User: The target is a DUF1858 domain-containing protein from Desulfobacter.

Target sequence: MTDKSENSSSTGAIEPGMTVLDIVSTYSATQEVFKRWDDKAGECICCNALFEPLETVSEKYNLDLSALVQELKKAADNCRNRINP

Starting nanobody, numbered sequentially: QVQLQESGGGLVQAGGSLRLSCAASGTPVSLNLMGWYRQAPGKQREWVAGILDNGMTLYADFVKGRFTISRDNAKNTVFLQMNSLKPEDTAVYYCNRLTSRTPRGLDPWGKGTQVTVSS

Predicted structure:
């Protein structure tokens, strides 16, 4: 039995079923993550896949979903930190 | 009940500019994710631009920096400034809440405003 450590600093708001729109509308800093990943995707993710779940984005562009979610969670935490100095 | 009224369309030559307006009533545009969509004859309605409740703006790839979405919360109005227009931009333009690429029939639609770009 492996218990995953709950990260209390994570909002739990970034899930693979969320759309790109859900994520960027909730956490503005996540737009920069998608911009960095555009190189891997070969096109603007927010421009072409705005309404797609992250799962679909990962399949469409052959991206590492776990890595993308991890980076999005990190950016979401930084957004909160900037708002709450 | 939400009502939307689009205006500002017209006939322009390629390379020209138009400014579209969307007057909303029944809900504050500032509390919604708002967007512009367009529909050319024989095609499905497609997303063009969005403005989020936090003021962030988003654009479909075909826009290529030519359009700018904005809003005036006091007038409860959303705008689309369209520059460097091309014949393929010819369509009826609609505003609505930004919920999907092809919005469902659950949200009210205005009559739209016709944009015609001649070559």
């Amino acid at each position: 039995m492996t218990d995953k450590s709950e990260n209390s600093s994570s909002t739990g708001a970034i899930e693979p079923g969320m759309t790109v729109l859900d994520i960027v509308s909730t956490y503005s800093a996540t737009q920069e993550v998608f911009k960095r990943w555009d190189d891997k995707a070969g096109e603007c993710i927010c421009c072409n896949a705005l309404f797609e779940p992250l799962e679909t984005v990962s399949e469409k562009y052959n991206l590492d979903l776990s890595a993308l979610v991890q980076e999005l969670k990190k950016a979401a935490d930084n957004c909160r930190n900037r708002i709450n100095p | 009940q939400v009502q939307l009224q689009e205006s500002g369309g017209g006939l322009v030559q390629a390379g020209g500019s138009l400014r579209l307006s969307c007057a909303a009533s029944g809900t504050p545009v500032s509390l919604n994710l708002m967007g512009w969509y367009r529909q050319a004859p024989g095609k499905q309605r497609e997303w063009v631009a969005g403005i989020l409740d936090n003021g962030m703006t988003l654009y479909a790839d075909f826009v290529k920096g030519r359009f700018t979405i904005s809003r005036d919360n006091a007038k409860n109005t959303v705008f689309l400034q369209m520059n460097s227009l091309k014949p393929e931009d010819t369509a009826v333009y609609y505003c609505n809440r930004l919920t999907s690429r092809t919005p469902r029939g659950l949200d009210p639609w205005g009559k739209g405003t016709q944009v015609t770009v001649s070559s």

Structures and effects on binding all come from computation, not measurement.

The first mutant pairs T99R with S100Y in the binder's CDR3, where both original residues only graze target F51. What happens?

Reply: Predicted affinity is essentially unchanged. The larger side chains still only graze F51, so their bulk seems to add little. The parent sequence stays.

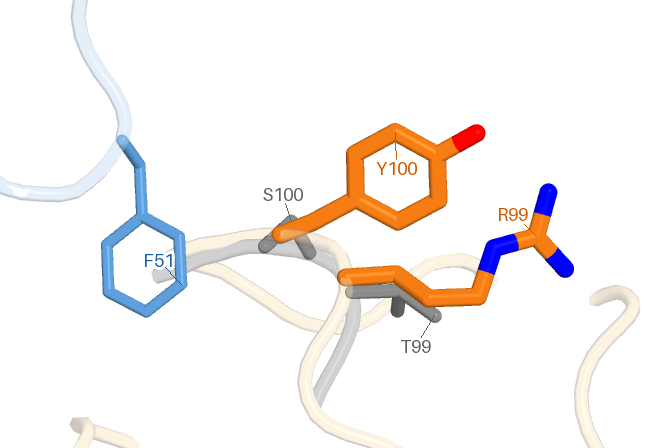
T99R and S100Y near target F51, with old side chains gray, new ones orange and target residues blue. These views use one predicted model apiece and draw its polar contacts as dashes; a bond that most other predictions lack is treated as absent in the text.

User: What about L98G with S100R? In CDR3, L98 packs against target L21 and F51, while S100 skims F51.

Reply: The modelled interaction gets much weaker, and no reliable complex emerges. Glycine removes a hydrophobic side chain from two nonpolar partners, a plausible cause, though S100R may contribute.

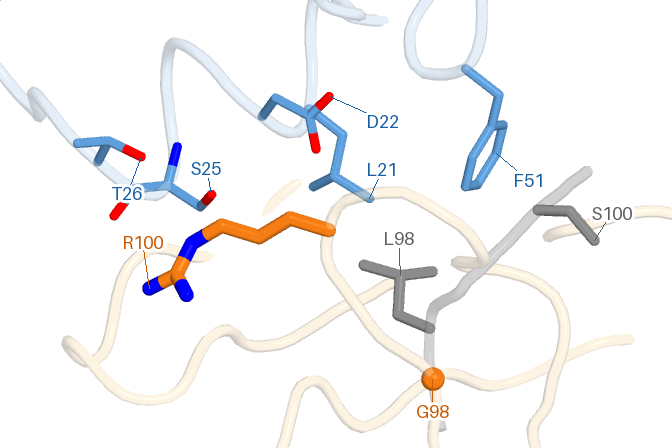
L98G and S100R overlaid on the parent's pose, near target L21, D22 and F51.

User: And Y59P with L98I? Y59, in CDR2, brushes target C47, and L98 lies against target L21 and F51.

Reply: The pair is predicted to weaken binding. The pose shifts, and I98 keeps L21 but loses F51, while P59 still brushes C47. Binder L52 now touches target Q31, and binder D53 and N54 hydrogen-bond to it, evidently without compensating. Either isoleucine's branching or proline's backbone constraint could be responsible.

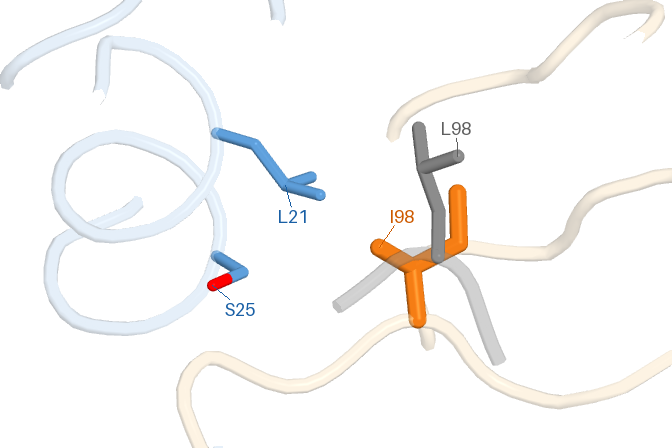
L98I near target L21 and S25, with the old binder laid onto the new pose.

User: In CDR1, L33 rests against target L21 and S25. What does L33S do?

Reply: Predicted affinity is higher, and this mutant becomes the parent sequence. S33 makes no lasting target contact, so contacts do not explain the gain. Perhaps a smaller side chain relieves crowding.

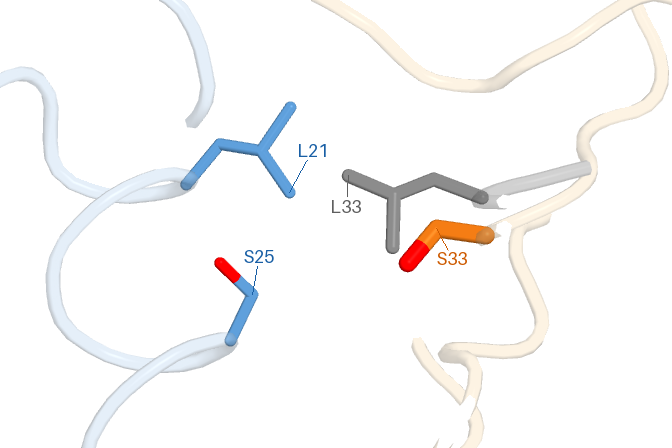
L33S beside target L21 and S25.

User: Next is L52Q with L98V. L52, in CDR2, sits against target V24 and S25, and L98 against target L21 and F51.

Reply: Predicted affinity is far lower, with no dependable placement of the binder. Glutamine brings a polar amide to V24, and valine has less reach than leucine. Either could spoil the hydrophobic fit.

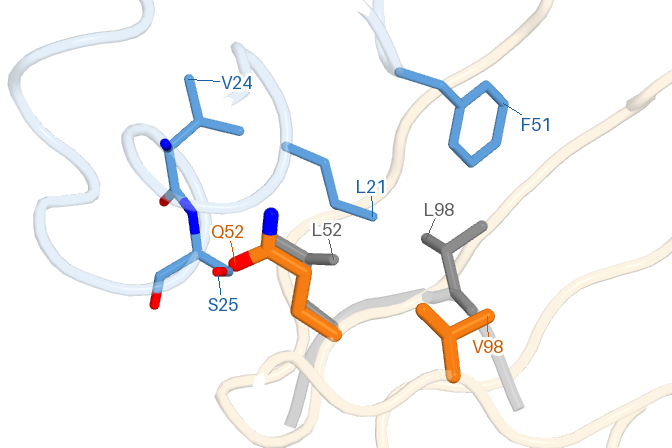
L52Q and L98V overlaid on the parent's pose, near target L21, V24, S25 and F51.

User: L58, in CDR2, leans on target L50. How does L58Q fare?

Reply: It is predicted to weaken binding greatly, leaving the pose uncertain. Glutamine is close to leucine in size, which suggests that this spot needs a nonpolar side chain.

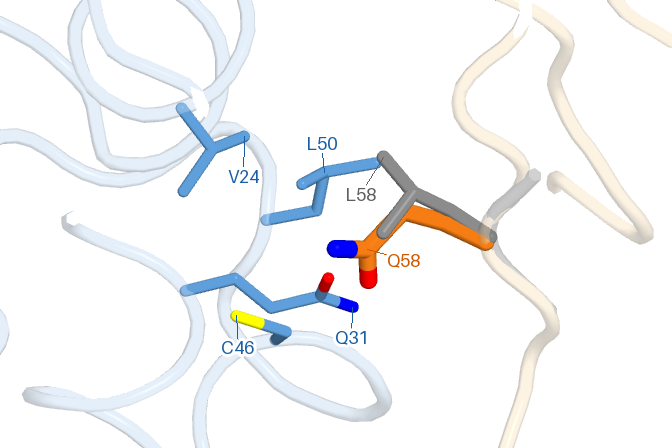
L58Q overlaid on the parent's pose, near target V24, Q31, C46 and L50.

User: What of L58I with S100T? L58 touches target L50, and S100 now lightly contacts target T19, L21, D22 and F51.

Reply: The modelled interaction gets weaker. I58 meets target C46 instead of L50, and T100 settles against T19. Binder M56 trades target S28 for V24, while binder L98 picks up L50. Shape may matter at 58 as well as hydrophobicity, but the two mutations cannot be separated.

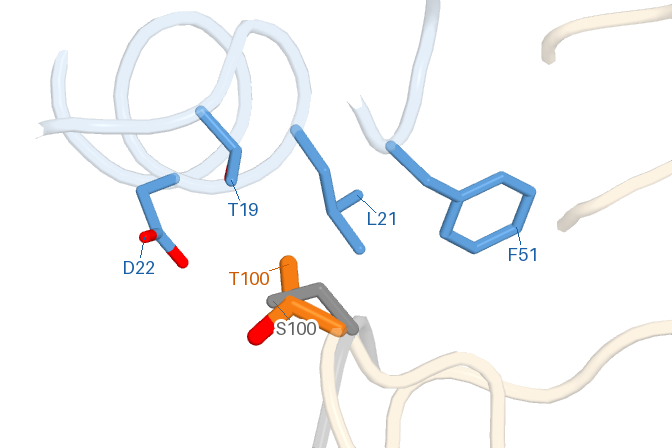
S100T near target T19, L21, D22 and F51.

User: And L52N alone, replacing the leucine against target V24 and S25?

Reply: Predicted affinity is much lower, and no trustworthy pose is found. The short, polar asparagine probably covers V24 poorly and is costly to shield from water.

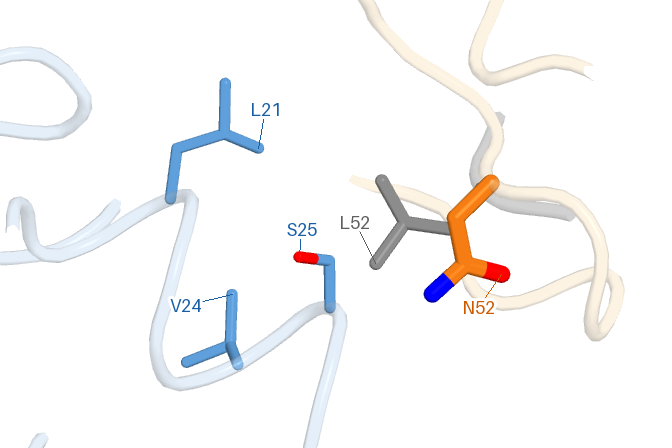
L52N overlaid on the parent's pose, near target L21, V24 and S25.

User: How about Y59D with L98D? Y59 skims target C47, and L98 covers target L21 and F51.

Reply: Together they are predicted to weaken binding severely, and the binding mode is unresolved. Burying a carboxylate against L21 and F51 should be unfavorable, although Y59D may share the blame.

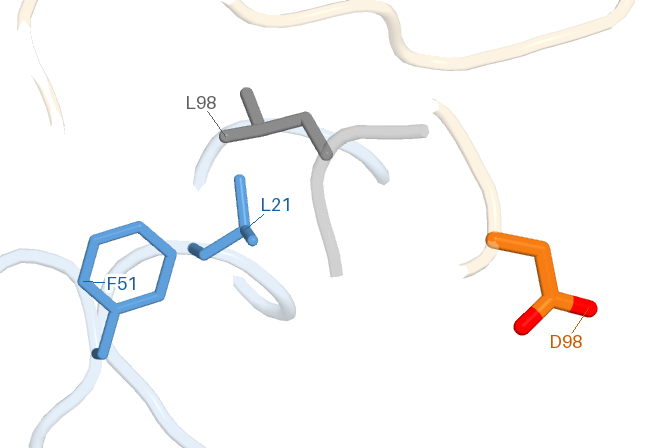
L98D overlaid on the parent's pose, near target L21 and F51.

User: What does L98R do at that same contact with target L21 and F51?

Reply: The modelled interaction gets far weaker, again without a credible complex. This single mutation shows that position 98 is sensitive in its own right. A long, charged side chain likely suits this oily patch poorly.

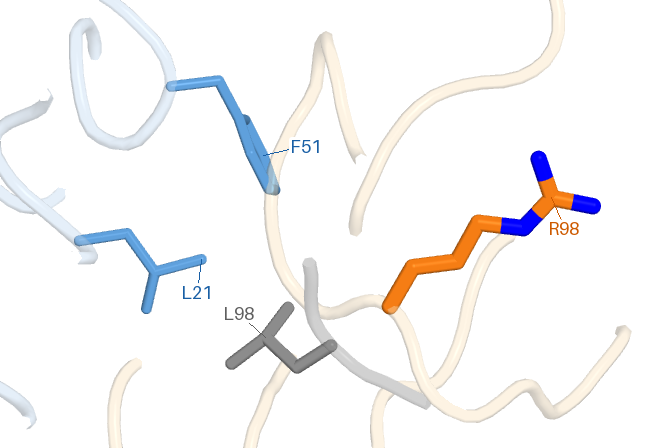
L98R overlaid on the parent's pose, near target L21 and F51.

User: Y59 makes only glancing contact with target C47. What happens with Y59L?

Reply: Predicted affinity is lower. L59 touches C47 just as lightly, but binder M56 loses target S28. The tyrosine may help indirectly by supporting CDR2.

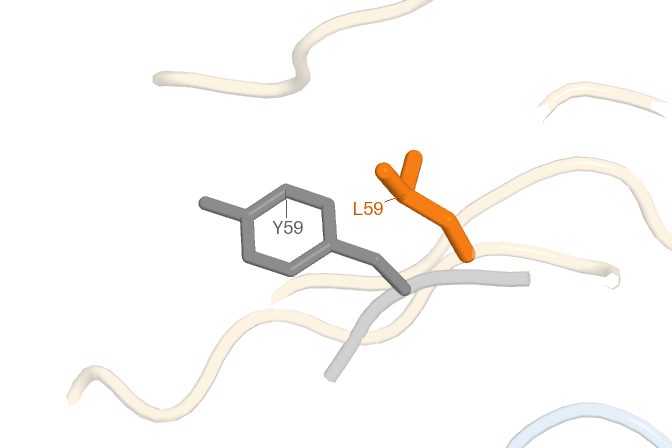
Y59L, with no target residue close enough to be drawn.

User: And Y59R, at the same light contact with target C47?

Reply: This too is predicted to weaken binding. R59 still skims C47, and binder M56 again loses target S28. Since both nonpolar and charged replacements fall short, the tyrosine's shape may be what matters.

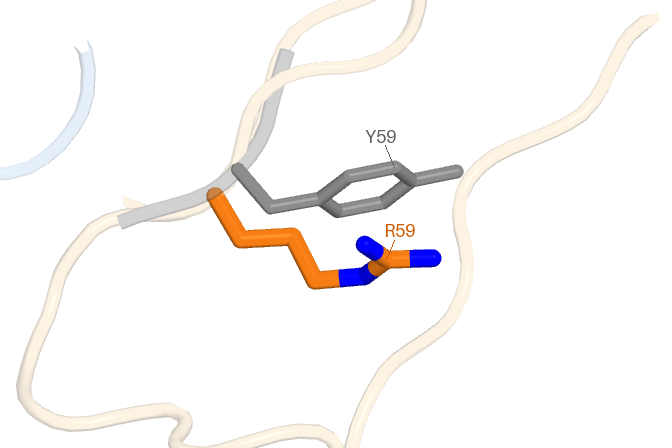
Y59R, with no target residue near enough to show.

User: Now L52R with T57H, both in CDR2. L52 contacts target V24 and S25, and T57 grazes target Q31.

Reply: Predicted affinity is sharply lower, and the binder cannot be placed reliably. A charge beside V24 is the likely problem, consistent with the other polar replacements at 52, but T57H is not tested alone.

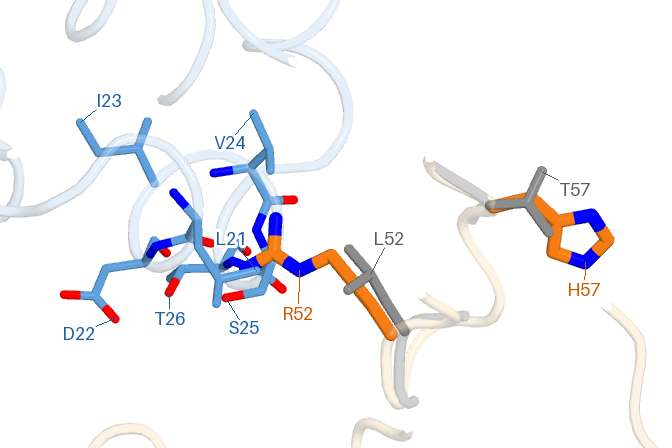
L52R and T57H overlaid on the parent's pose, near target L21, V24 and S25.

User: What about L58G, which removes the side chain resting on target L50?

Reply: The modelled interaction gets much weaker, with no convincing pose. Glycine presumably leaves a gap and loosens the backbone. Taken with L58Q, this points to a need for nonpolar bulk here.

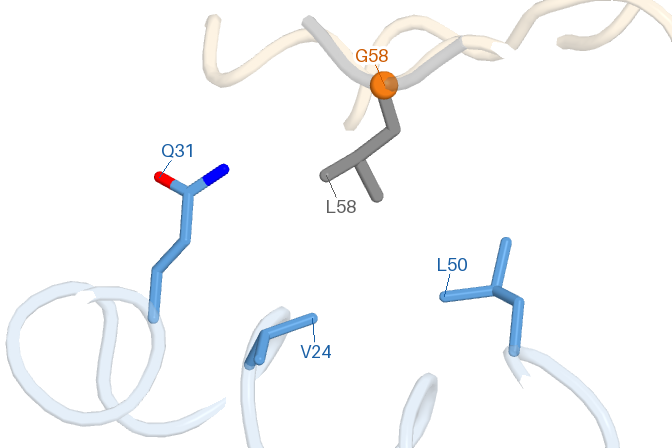
L58G overlaid on the parent's pose, near target V24, Q31 and L50.

User: And L52F with T57I? L52 lies on target V24 and S25, while T57 just reaches target Q31.

Reply: The pair is predicted to strengthen binding and is carried into the parent sequence. F52 keeps V24 and S25, and I57 still only grazes Q31. Binder M56 moves from target S28 to V24, binder L58 moves from target L50 to C46, and binder P103 gains target F51. Phenylalanine preserves a hydrophobic contact, and isoleucine may steady the strand, but neither can be credited alone.

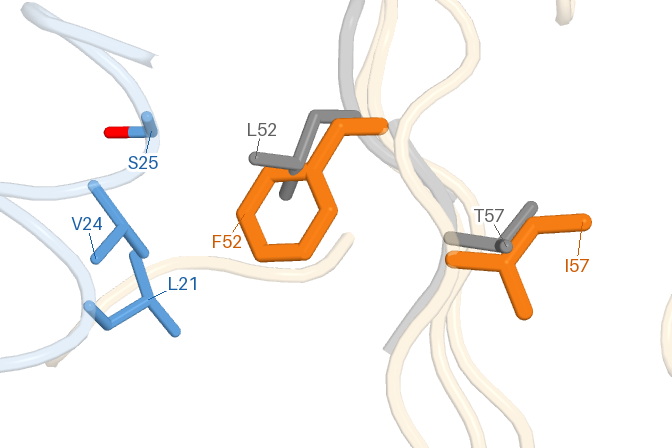
L52F and T57I near target L21, V24 and S25.

User: What follows from F52L with T102G? F52 sits on target V24 and S25, and T102, in CDR3, has no consistent target contact.

Reply: The modelled interaction gets stronger, making this the new parent sequence. The restored L52 reaches target L21 as well as V24 and S25, and G102 brushes target F51. Binder N54 now hydrogen-bonds to the backbone of V24 and S25, binder M56 regains target S28, and binder L58 leaves target C46. Leucine may let CDR2 sit closer, or glycine may let CDR3 relax into a better fit.

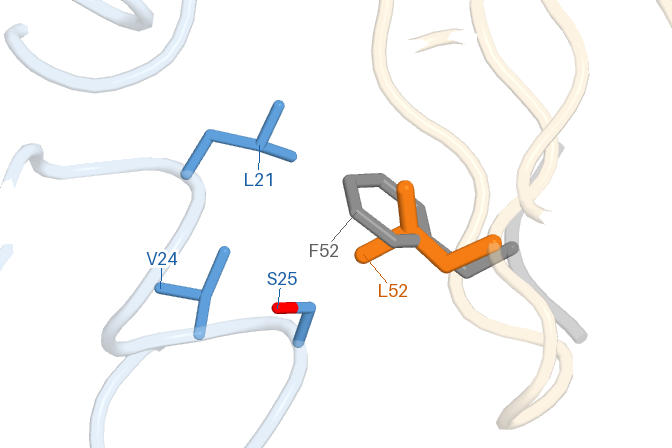
F52L beside target L21, V24 and S25.

User: How does L52F with S100H compare? L52 touches target L21, V24 and S25. S100 now rests on target T19 and hydrogen-bonds to it and to target D22.

Reply: Predicted affinity is lower. F52 keeps L21 and S25 but loses V24, and H100 stays on T19 without serine's hydrogen bonds. Binder N54 loses its bonds to the target backbone and binder M56 loses target S28, while binder L58 gains target C46. The ring may displace CDR2 here, though phenylalanine is part of an earlier gain and histidine could contribute to this loss.

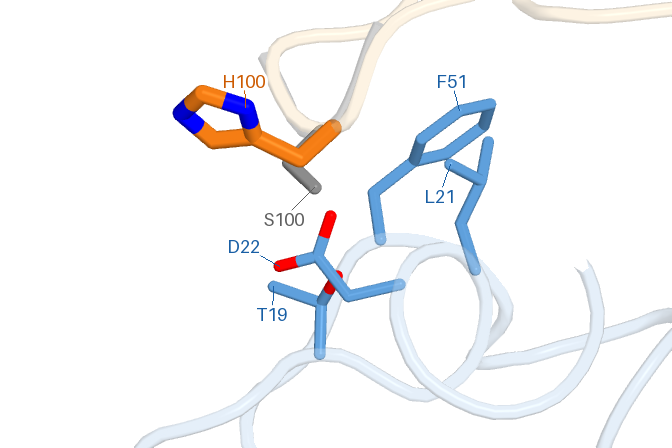
S100H near target T19, L21, D22 and F51.

User: And S100E alone, replacing the serine that hydrogen-bonds to target T19 and D22?

Reply: The modelled interaction stays about the same, so the parent sequence is retained. E100 lies against T19, lacks those hydrogen bonds and puts a negative charge near D22. The contacts do not explain this tolerance, but serine's bonds appear dispensable.

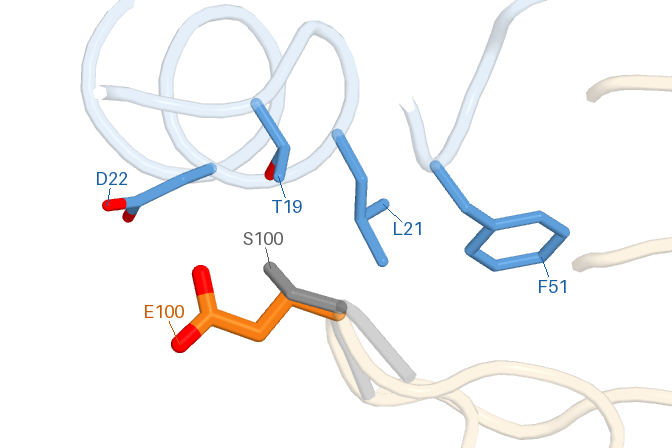
S100E near target T19, L21, D22 and F51.

User: Which design is best overall, and what does this target want?

Reply: The best carries L33S, T57I and T102G, with leucine back at 52. Its predicted affinity is far higher than the starting nanobody's, and its interface is modelled with confidence.

Final sequence: QVQLQESGGGLVQAGGSLRLSCAASGTPVSLNSMGWYRQAPGKQREWVAGILDNGMILYADFVKGRFTISRDNAKNTVFLQMNSLKPEDTAVYYCNRLTSRGPRGLDPWGKGTQVTVSS

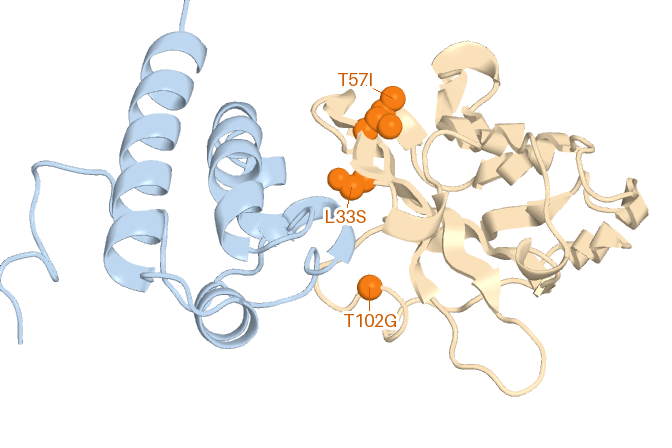
The final complex, with the target pale blue, the binder pale orange and side chains that differ from the start as orange spheres.

The predictions favor hydrophobic coverage of target L21, V24, L50 and F51. Binder L52 meets target L21, V24 and S25, binder L58 meets target L50, and binder L98 meets target L21 and F51. Leucine is the best-supported choice at all three, with phenylalanine workable at 52 in some settings.

Around them, framework W47 covers target C47, L50 and F51, and framework D61 contacts target C47 and N48. Binder M56 spans target V24, S28 and Q31, binder P103 rests on target F51, and binder N54 hydrogen-bonds to the target backbone. None of these binder positions is mutated, so their preferences are untested.

The predictions also favor serine over leucine at binder position 33 and keeping tyrosine at 59, while 100 is more forgiving. I57 and G102 are worth retaining, though neither is assessed alone. They argue most strongly against polar or charged side chains at 52, 58 and 98, and against shrinking 58 or 98 to glycine.